# Designing a minibinder for bacterial dihydrofolate reductase

The target is bacterial dihydrofolate reductase: MISLLLAMDRNRVIGSENDLPWHLPNDLKFFKEVTTGHIIIMGRKTYESIGKPLPNRKNVVLTKRHTNYPEDIKVMDGLKAVLEWNEKHPSEEFFIIGGGSIFEQTLPYADRMYITLIDEAFAGDTYFPEFEQDEWKLTTKKKGEKNVKNPYDYYFLQYDRKVD

The starting minibinder is: PRQRLAYVIFFYLDEMSEEDAKKLDKLFDEFDEAYAKAYKDGSDRSKKEADKAFKRLKKAFDSIFGDDQ

In silico complex, binder last:
Amino acid sequence: MISLLLAMDRNRVIGSENDLPWHLPNDLKFFKEVTTGHIIIMGRKTYESIGKPLPNRKNVVLTKRHTNYPEDIKVMDGLKAVLEWNEKHPSEEFFIIGGGSIFEQTLPYADRMYITLIDEAFAGDTYFPEFEQDEWKLTTKKKGEKNVKNPYDYYFLQYDRKVD
Amino acid sequence: PRQRLAYVIFFYLDEMSEEDAKKLDKLFDEFDEAYAKAYKDGSDRSKKEADKAFKRLKKAFDSIFGDDQ
């Protein structure tokens, strides 16, 4: 199963200058909980922005470049290898965590999207691609708790791809 | 980038002693509150306070993982 995992604003902004334009601790907690013990898949730029492997999950970087990666990072040449790997492990949920180019490439093959929708407009330079709403079923919509540390209106959304 | 590194530090809370994790949790709370205040009020002072809170958090993280060598 291929899942996309992201937070975005009302205009589909997902990043600015290789960083997040928001701080949303409750989304960070959700991200950590949902991915613990699973496979996470990211592009080179996303890995470089975090700078370290994320513990307690299998870290995969999609790149054709031979670079010095830590031993606990799996490097794969591209999307085809990921799809073949997931086909051999159909009960495993693979989490695509970005960036924008990786989301564009993987969206056509994704079975599920976990989207934290932040009802705010941020300045940004990286966007989640537009997607056809009639191809996707909104299966979960949970309003996040707004408080002093989480000062936005935001929603945890789950979309499952409709089976033809 | 500050927000991405805060994410990494949060994930590493599971990789340290319970005592160290409690210490960093408190520093995280301070950063979370300072950032929210900077967002709400927008002043240079509040932004500087958020930067100070992040630097304290990062310094504590680096101390635990032995970056002093």

Every structure and outcome here comes from computational prediction of the interface, and none is measured.

## Helix 1 and the supporting helices

What does Phe10→Tyr + Ala36→Gly do for the binder? The variant ranks higher and becomes the working design. On helix 1, Tyr10 keeps phenylalanine's contacts with target Leu28, Lys29 and Lys32, while position 36 on helix 2 still only grazes the target. Binder Tyr7 gains a hydrogen bond to the backbone of target Leu24, but neither mutation can be credited alone.

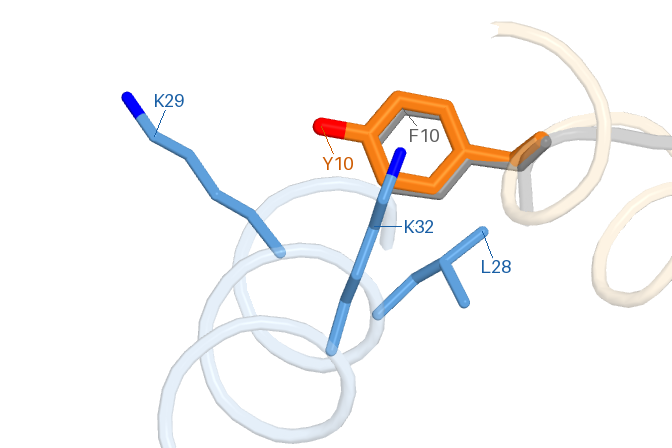
Phe10→Tyr beside target Leu28, Lys29 and Lys32, with the old side chain gray, the new one orange and target residues blue. Throughout, dashed lines are the polar contacts of just the one model drawn; a bond that most other predictions lack is treated as absent in the text.

Does Asp62→Glu, on helix 3, matter? The ranking hardly moves, and Asp62 stays. Neither acid makes lasting contact with the target, which probably explains why the extra length is tolerated.

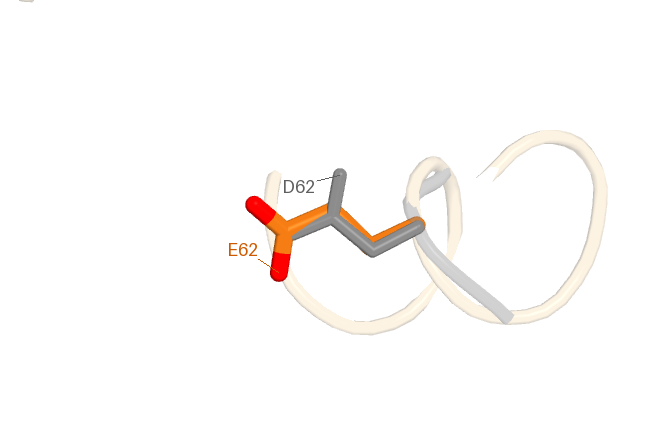
Asp62→Glu, with no target residue near enough to draw.

How does Gln3→Trp + Tyr10→Gln fare on helix 1? It ranks far lower and is dropped. Trp3 reaches target Leu20 and Leu28 but gives up glutamine's hydrogen bond to target His23. Gln10 retains the backbone hydrogen bond with target Lys32 while losing the ring's packing. Either mutation could be responsible.

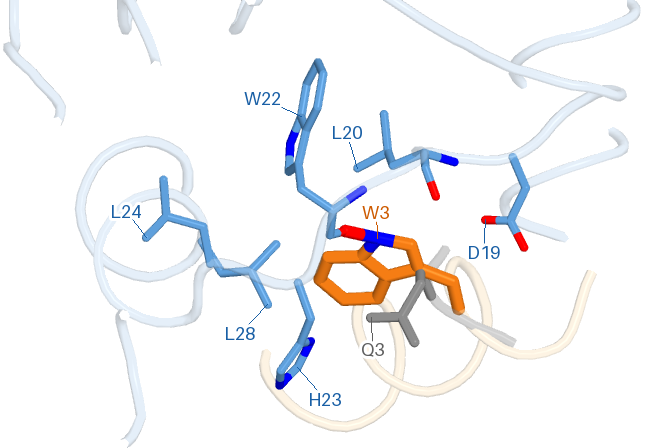
Gln3→Trp among target Asp19, Leu20, Trp22, His23, Leu24 and Leu28.

What about Tyr7→Arg, in the middle of helix 1? This is computed to be unfavorable, so Tyr7 remains. Tyrosine lies against target Leu20, His23 and Leu28 and hydrogen-bonds to the Leu24 backbone. Arginine touches only target Leu28 and Phe31, likely leaving its charge poorly compensated in hydrophobic surroundings.

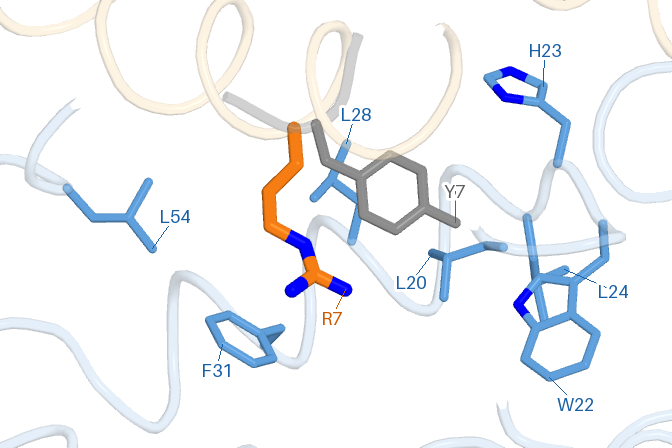
Tyr7→Arg with nearby target residues, including Leu20, His23, Leu24, Leu28 and Phe31.

## Helix 2 and its neighbor

What happens with Asp32→Ile + Tyr39→Arg on helix 2? The pair ranks much lower and is discarded. Isoleucine cannot make aspartate's hydrogen bond to target His23, and it loses touch with target Pro25 and Lys149. Arg39 turns to target Pro21, abandoning tyrosine's hydrogen bond to Glu120 and its packing against Pro151 and Tyr152. Both losses may contribute.

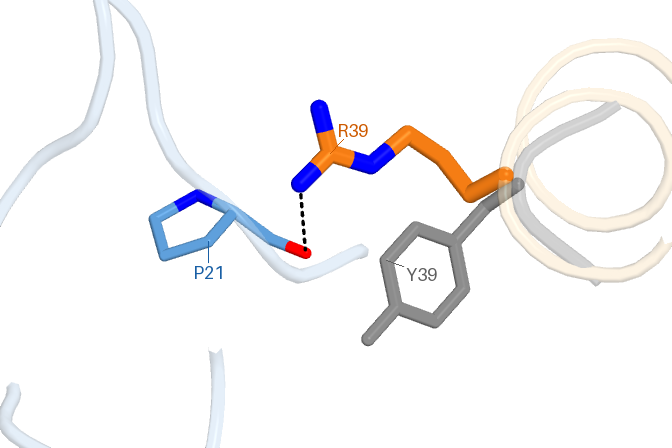
Tyr39→Arg near target Pro21, with the old binder laid onto the new pose.

And Tyr10→Phe + Tyr35→His? This variant ranks about level, leaving the working design unchanged. Phe10 makes the same contacts as tyrosine, suggesting that the ring matters more than the hydroxyl. On helix 2, the smaller His35 still meets target His23 but no longer reaches Trp22.

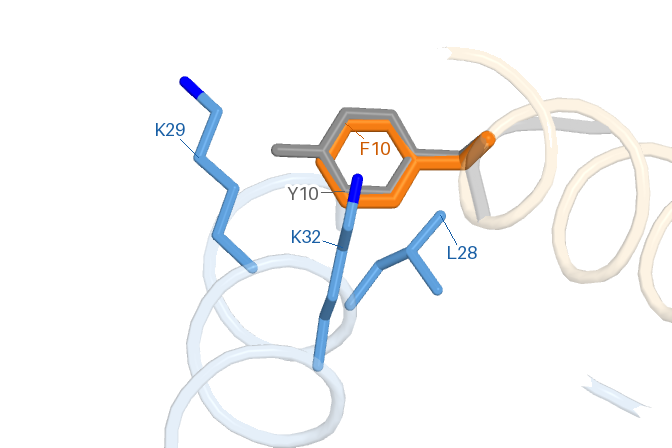
Tyr10→Phe beside target Leu28, Lys29 and Lys32.

## Along helix 1 and at the chain ends

What comes of Phe11→Glu on helix 1? The effect is computed to be roughly neutral, and Phe11 stays. Phenylalanine nestles among target Leu28, Phe31, Lys32, Leu54, Pro55 and Arg57. Glutamate loses Leu28 and Phe31 but forms a salt bridge with Arg57, which may offset the missing hydrophobic contact.

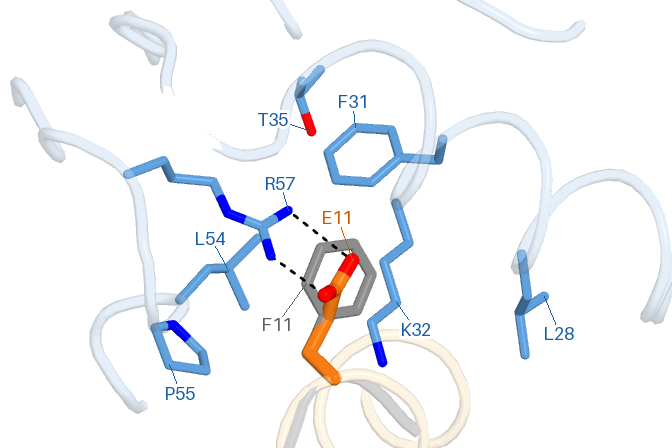
Phe11→Glu among target Leu28, Phe31, Lys32, Thr35, Leu54, Pro55 and Arg57.

Does Asp67→Asn, in the binder's tail, change anything? It ranks much the same and is not kept. Aspartate has no persistent partner on the target and asparagine merely brushes target Lys52, so this charge seems to count for little.

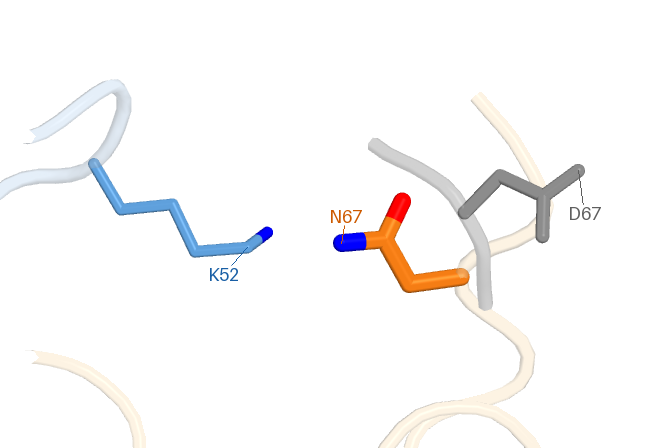
Asp67→Asn near target Lys52.

How do the chain ends respond to Pro1→Ile + Gln69→Tyr? The variant falls far down the ranking and is set aside. Proline rests against target Asn18, Asp19 and Ser49, whereas isoleucine only skims Asp19. Binder Arg4 also loses its packing with Asp19 and Leu20. Tyr69 settles against target Gly51 and Lys52, so the loosened N-terminus is the likelier cause, though the mutations are not tested separately.

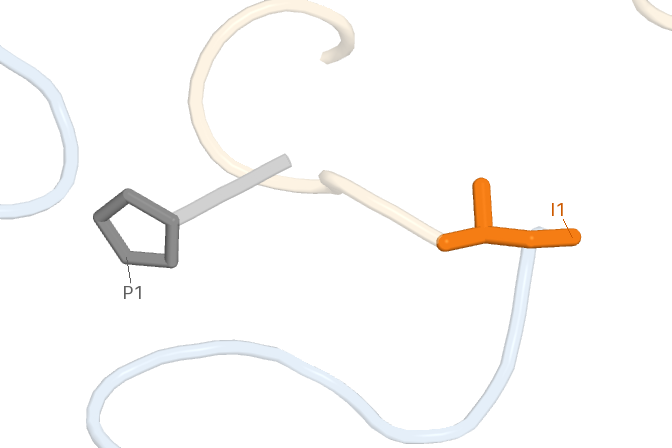
Pro1→Ile, with the old binder laid onto the new pose and no target residue near enough to draw.

What does Arg4→Lys do early in helix 1? The ranking holds steady, and Arg4 is retained. Lysine preserves the contacts with target Asp19, Leu20 and Ser49, hydrogen bonds included, and also touches Asn18. Either long, basic side chain appears to fit.

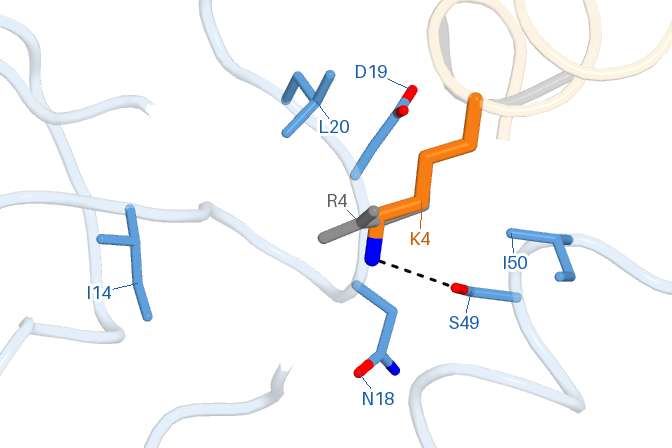
Arg4→Lys with target Ile14, Asn18, Asp19, Leu20, Ser49 and Ile50.

## The middle of helix 2

How does Asp32→Arg play out? It is computed to be strongly unfavorable and goes no further. Like aspartate, arginine hydrogen-bonds to target His23 and touches Pro25 and Lys149, but it brings a positive charge close to that lysine. Repulsion and extra bulk probably both hurt, and neighboring binder Phe31 loses contact with target His23.

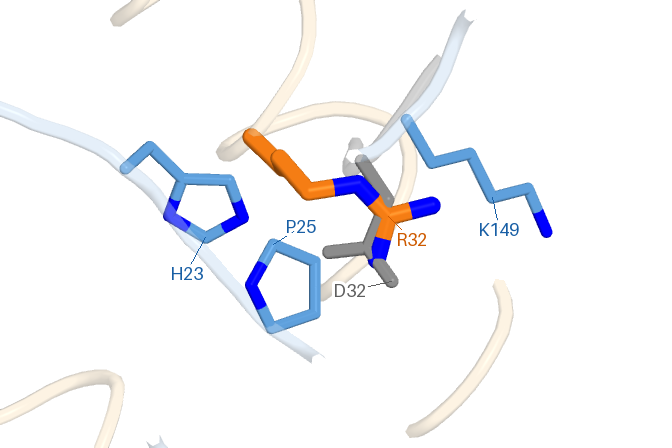
Asp32→Arg beside target His23, Pro25 and Lys149.

What about Glu33→Met, next door? There is no clear change in rank, so Glu33 stays. Glutamate leans on target Val148, and methionine extends that contact to Lys149. The added nonpolar contact brings no evident benefit.

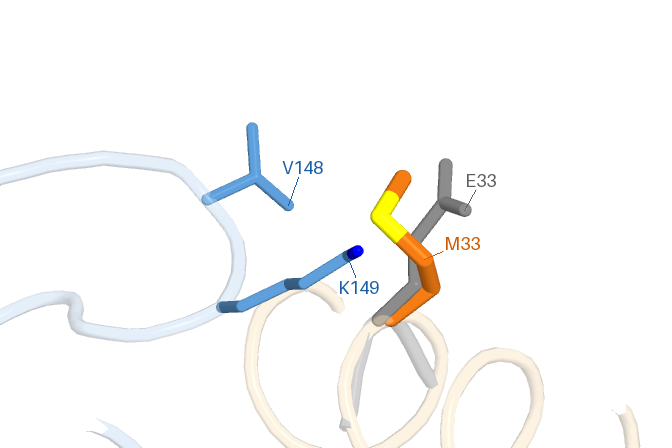
Glu33→Met next to target Val148 and Lys149.

Where does Asp32→Glu + Tyr35→Thr land? It ranks far below the working design and is left behind. Glu32 gains a salt bridge with target Lys149 but loses the hydrogen bond to His23, while Thr35 loses target Trp22. His35 gave up Trp22 in a variant that held its rank, so suspicion falls on the longer acid or on having no ring at position 35.

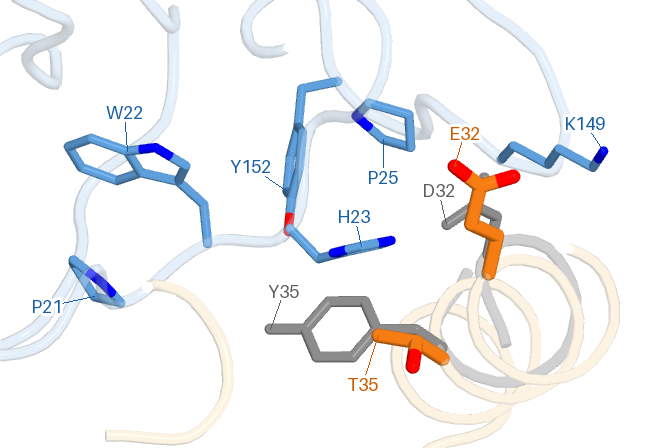
Asp32→Glu + Tyr35→Thr with target Pro21, Trp22, His23, Pro25, Lys149 and Tyr152.

## The inner faces of helices 1 and 2

What does Phe11→Arg bring? The variant ranks far lower, with no reliably predicted binding arrangement, and Phe11 remains. There are no trustworthy new contacts to read. Still, phenylalanine's site includes target Lys32 and Arg57, so repulsion between positive charges is a plausible reason, consistent with glutamate being tolerated.

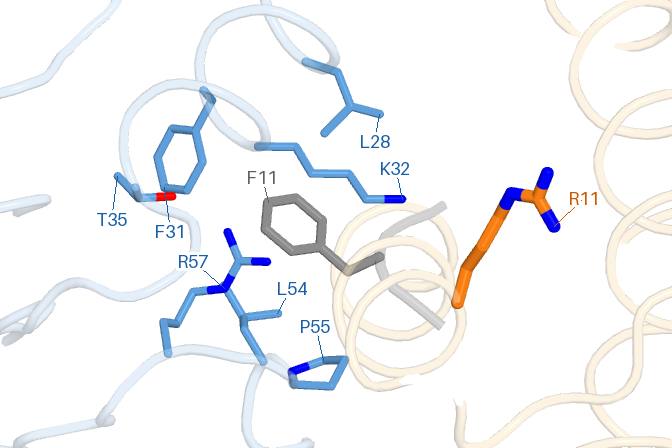
Phe11→Arg laid onto the earlier design's pose, among target Leu28, Phe31, Lys32, Thr35, Leu54, Pro55 and Arg57.

How does Tyr7→Met compare? It ranks higher and joins the working design. Methionine gives up tyrosine's contacts with target Leu20 and His23 and the hydrogen bond to Leu24, lying instead against target Leu28, Phe31 and Ile50. Arginine also reached Leu28 and Phe31, so the advantage seems to come from a flexible side chain that is also nonpolar.

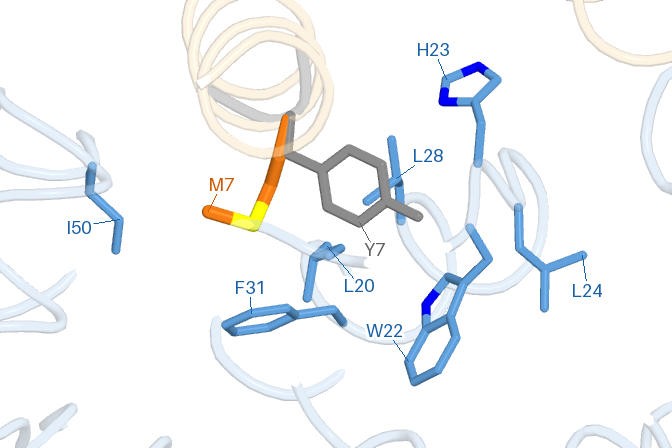
Tyr7→Met with nearby target residues, including Leu20, His23, Leu28, Phe31 and Ile50.

Does Arg2→Val, at the start of helix 1, make a difference? It is computed to be about neutral and is not adopted. Both residues make a backbone hydrogen bond with target Asp19, an interaction that apparently asks little of the side chain.

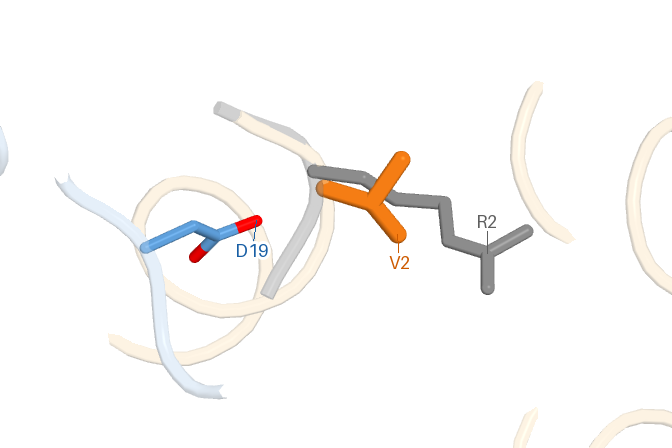
Arg2→Val beside target Asp19.

What follows from Asp32→Ser? It is computed to be favorable and is carried forward. Serine keeps the hydrogen bond to target His23 and the contact with Lys149. It lets go of target Pro25, while binder Phe28 now rests against both His23 and Pro25. A small polar residue may leave room for that packing, which fits the poor showing of every variant with a larger residue here.

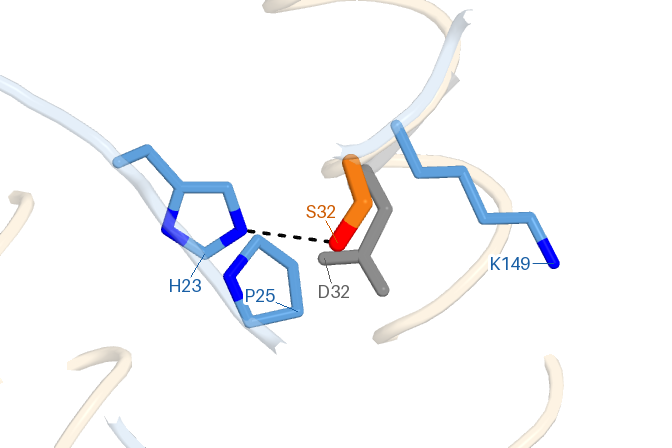
Asp32→Ser beside target His23, Pro25 and Lys149.

## What this target wants

The best design overall carries Tyr7→Met + Phe10→Tyr + Asp32→Ser + Ala36→Gly. It ranks far higher than the start, and its interface is predicted with confidence.

Its sequence is: PRQRLAMVIYFYLDEMSEEDAKKLDKLFDEFSEAYGKAYKDGSDRSKKEADKAFKRLKKAFDSIFGDDQ

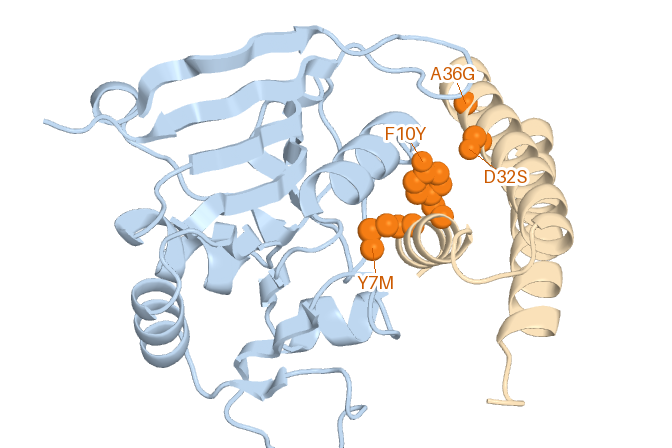
The whole final complex, with the target pale blue, the binder pale orange and side chains that differ from the start as orange spheres.

On helix 1, the predictions favor a flexible hydrophobic residue at position 7, against target Leu28 and Ile50, and an aromatic ring at 10. Position 11 accepts phenylalanine or an acid that pairs with target Arg57. The binder's first residues hold the target loop around Asp19, with arginine or lysine serving at 4. Binder Tyr12, Asp14 and Glu15 add polar links to target Pro53, Lys32 and Asn56, respectively, though they are never varied.

On helix 2, the predictions favor a small residue at 32 that can hydrogen-bond to target His23, beside binder Asp29 and its salt bridge to target Lys149. A ring at 35 and tyrosine at 39 look worth keeping, as do Pro1 and Gln3, but that evidence comes only from paired mutations. Positions 2, 33, 62 and 67 tolerate the substitutions tried.

The clearest thing to avoid is arginine at binder positions 7, 11 and 32, where it is predicted to sit in a hydrophobic patch or near the target's own positive charges.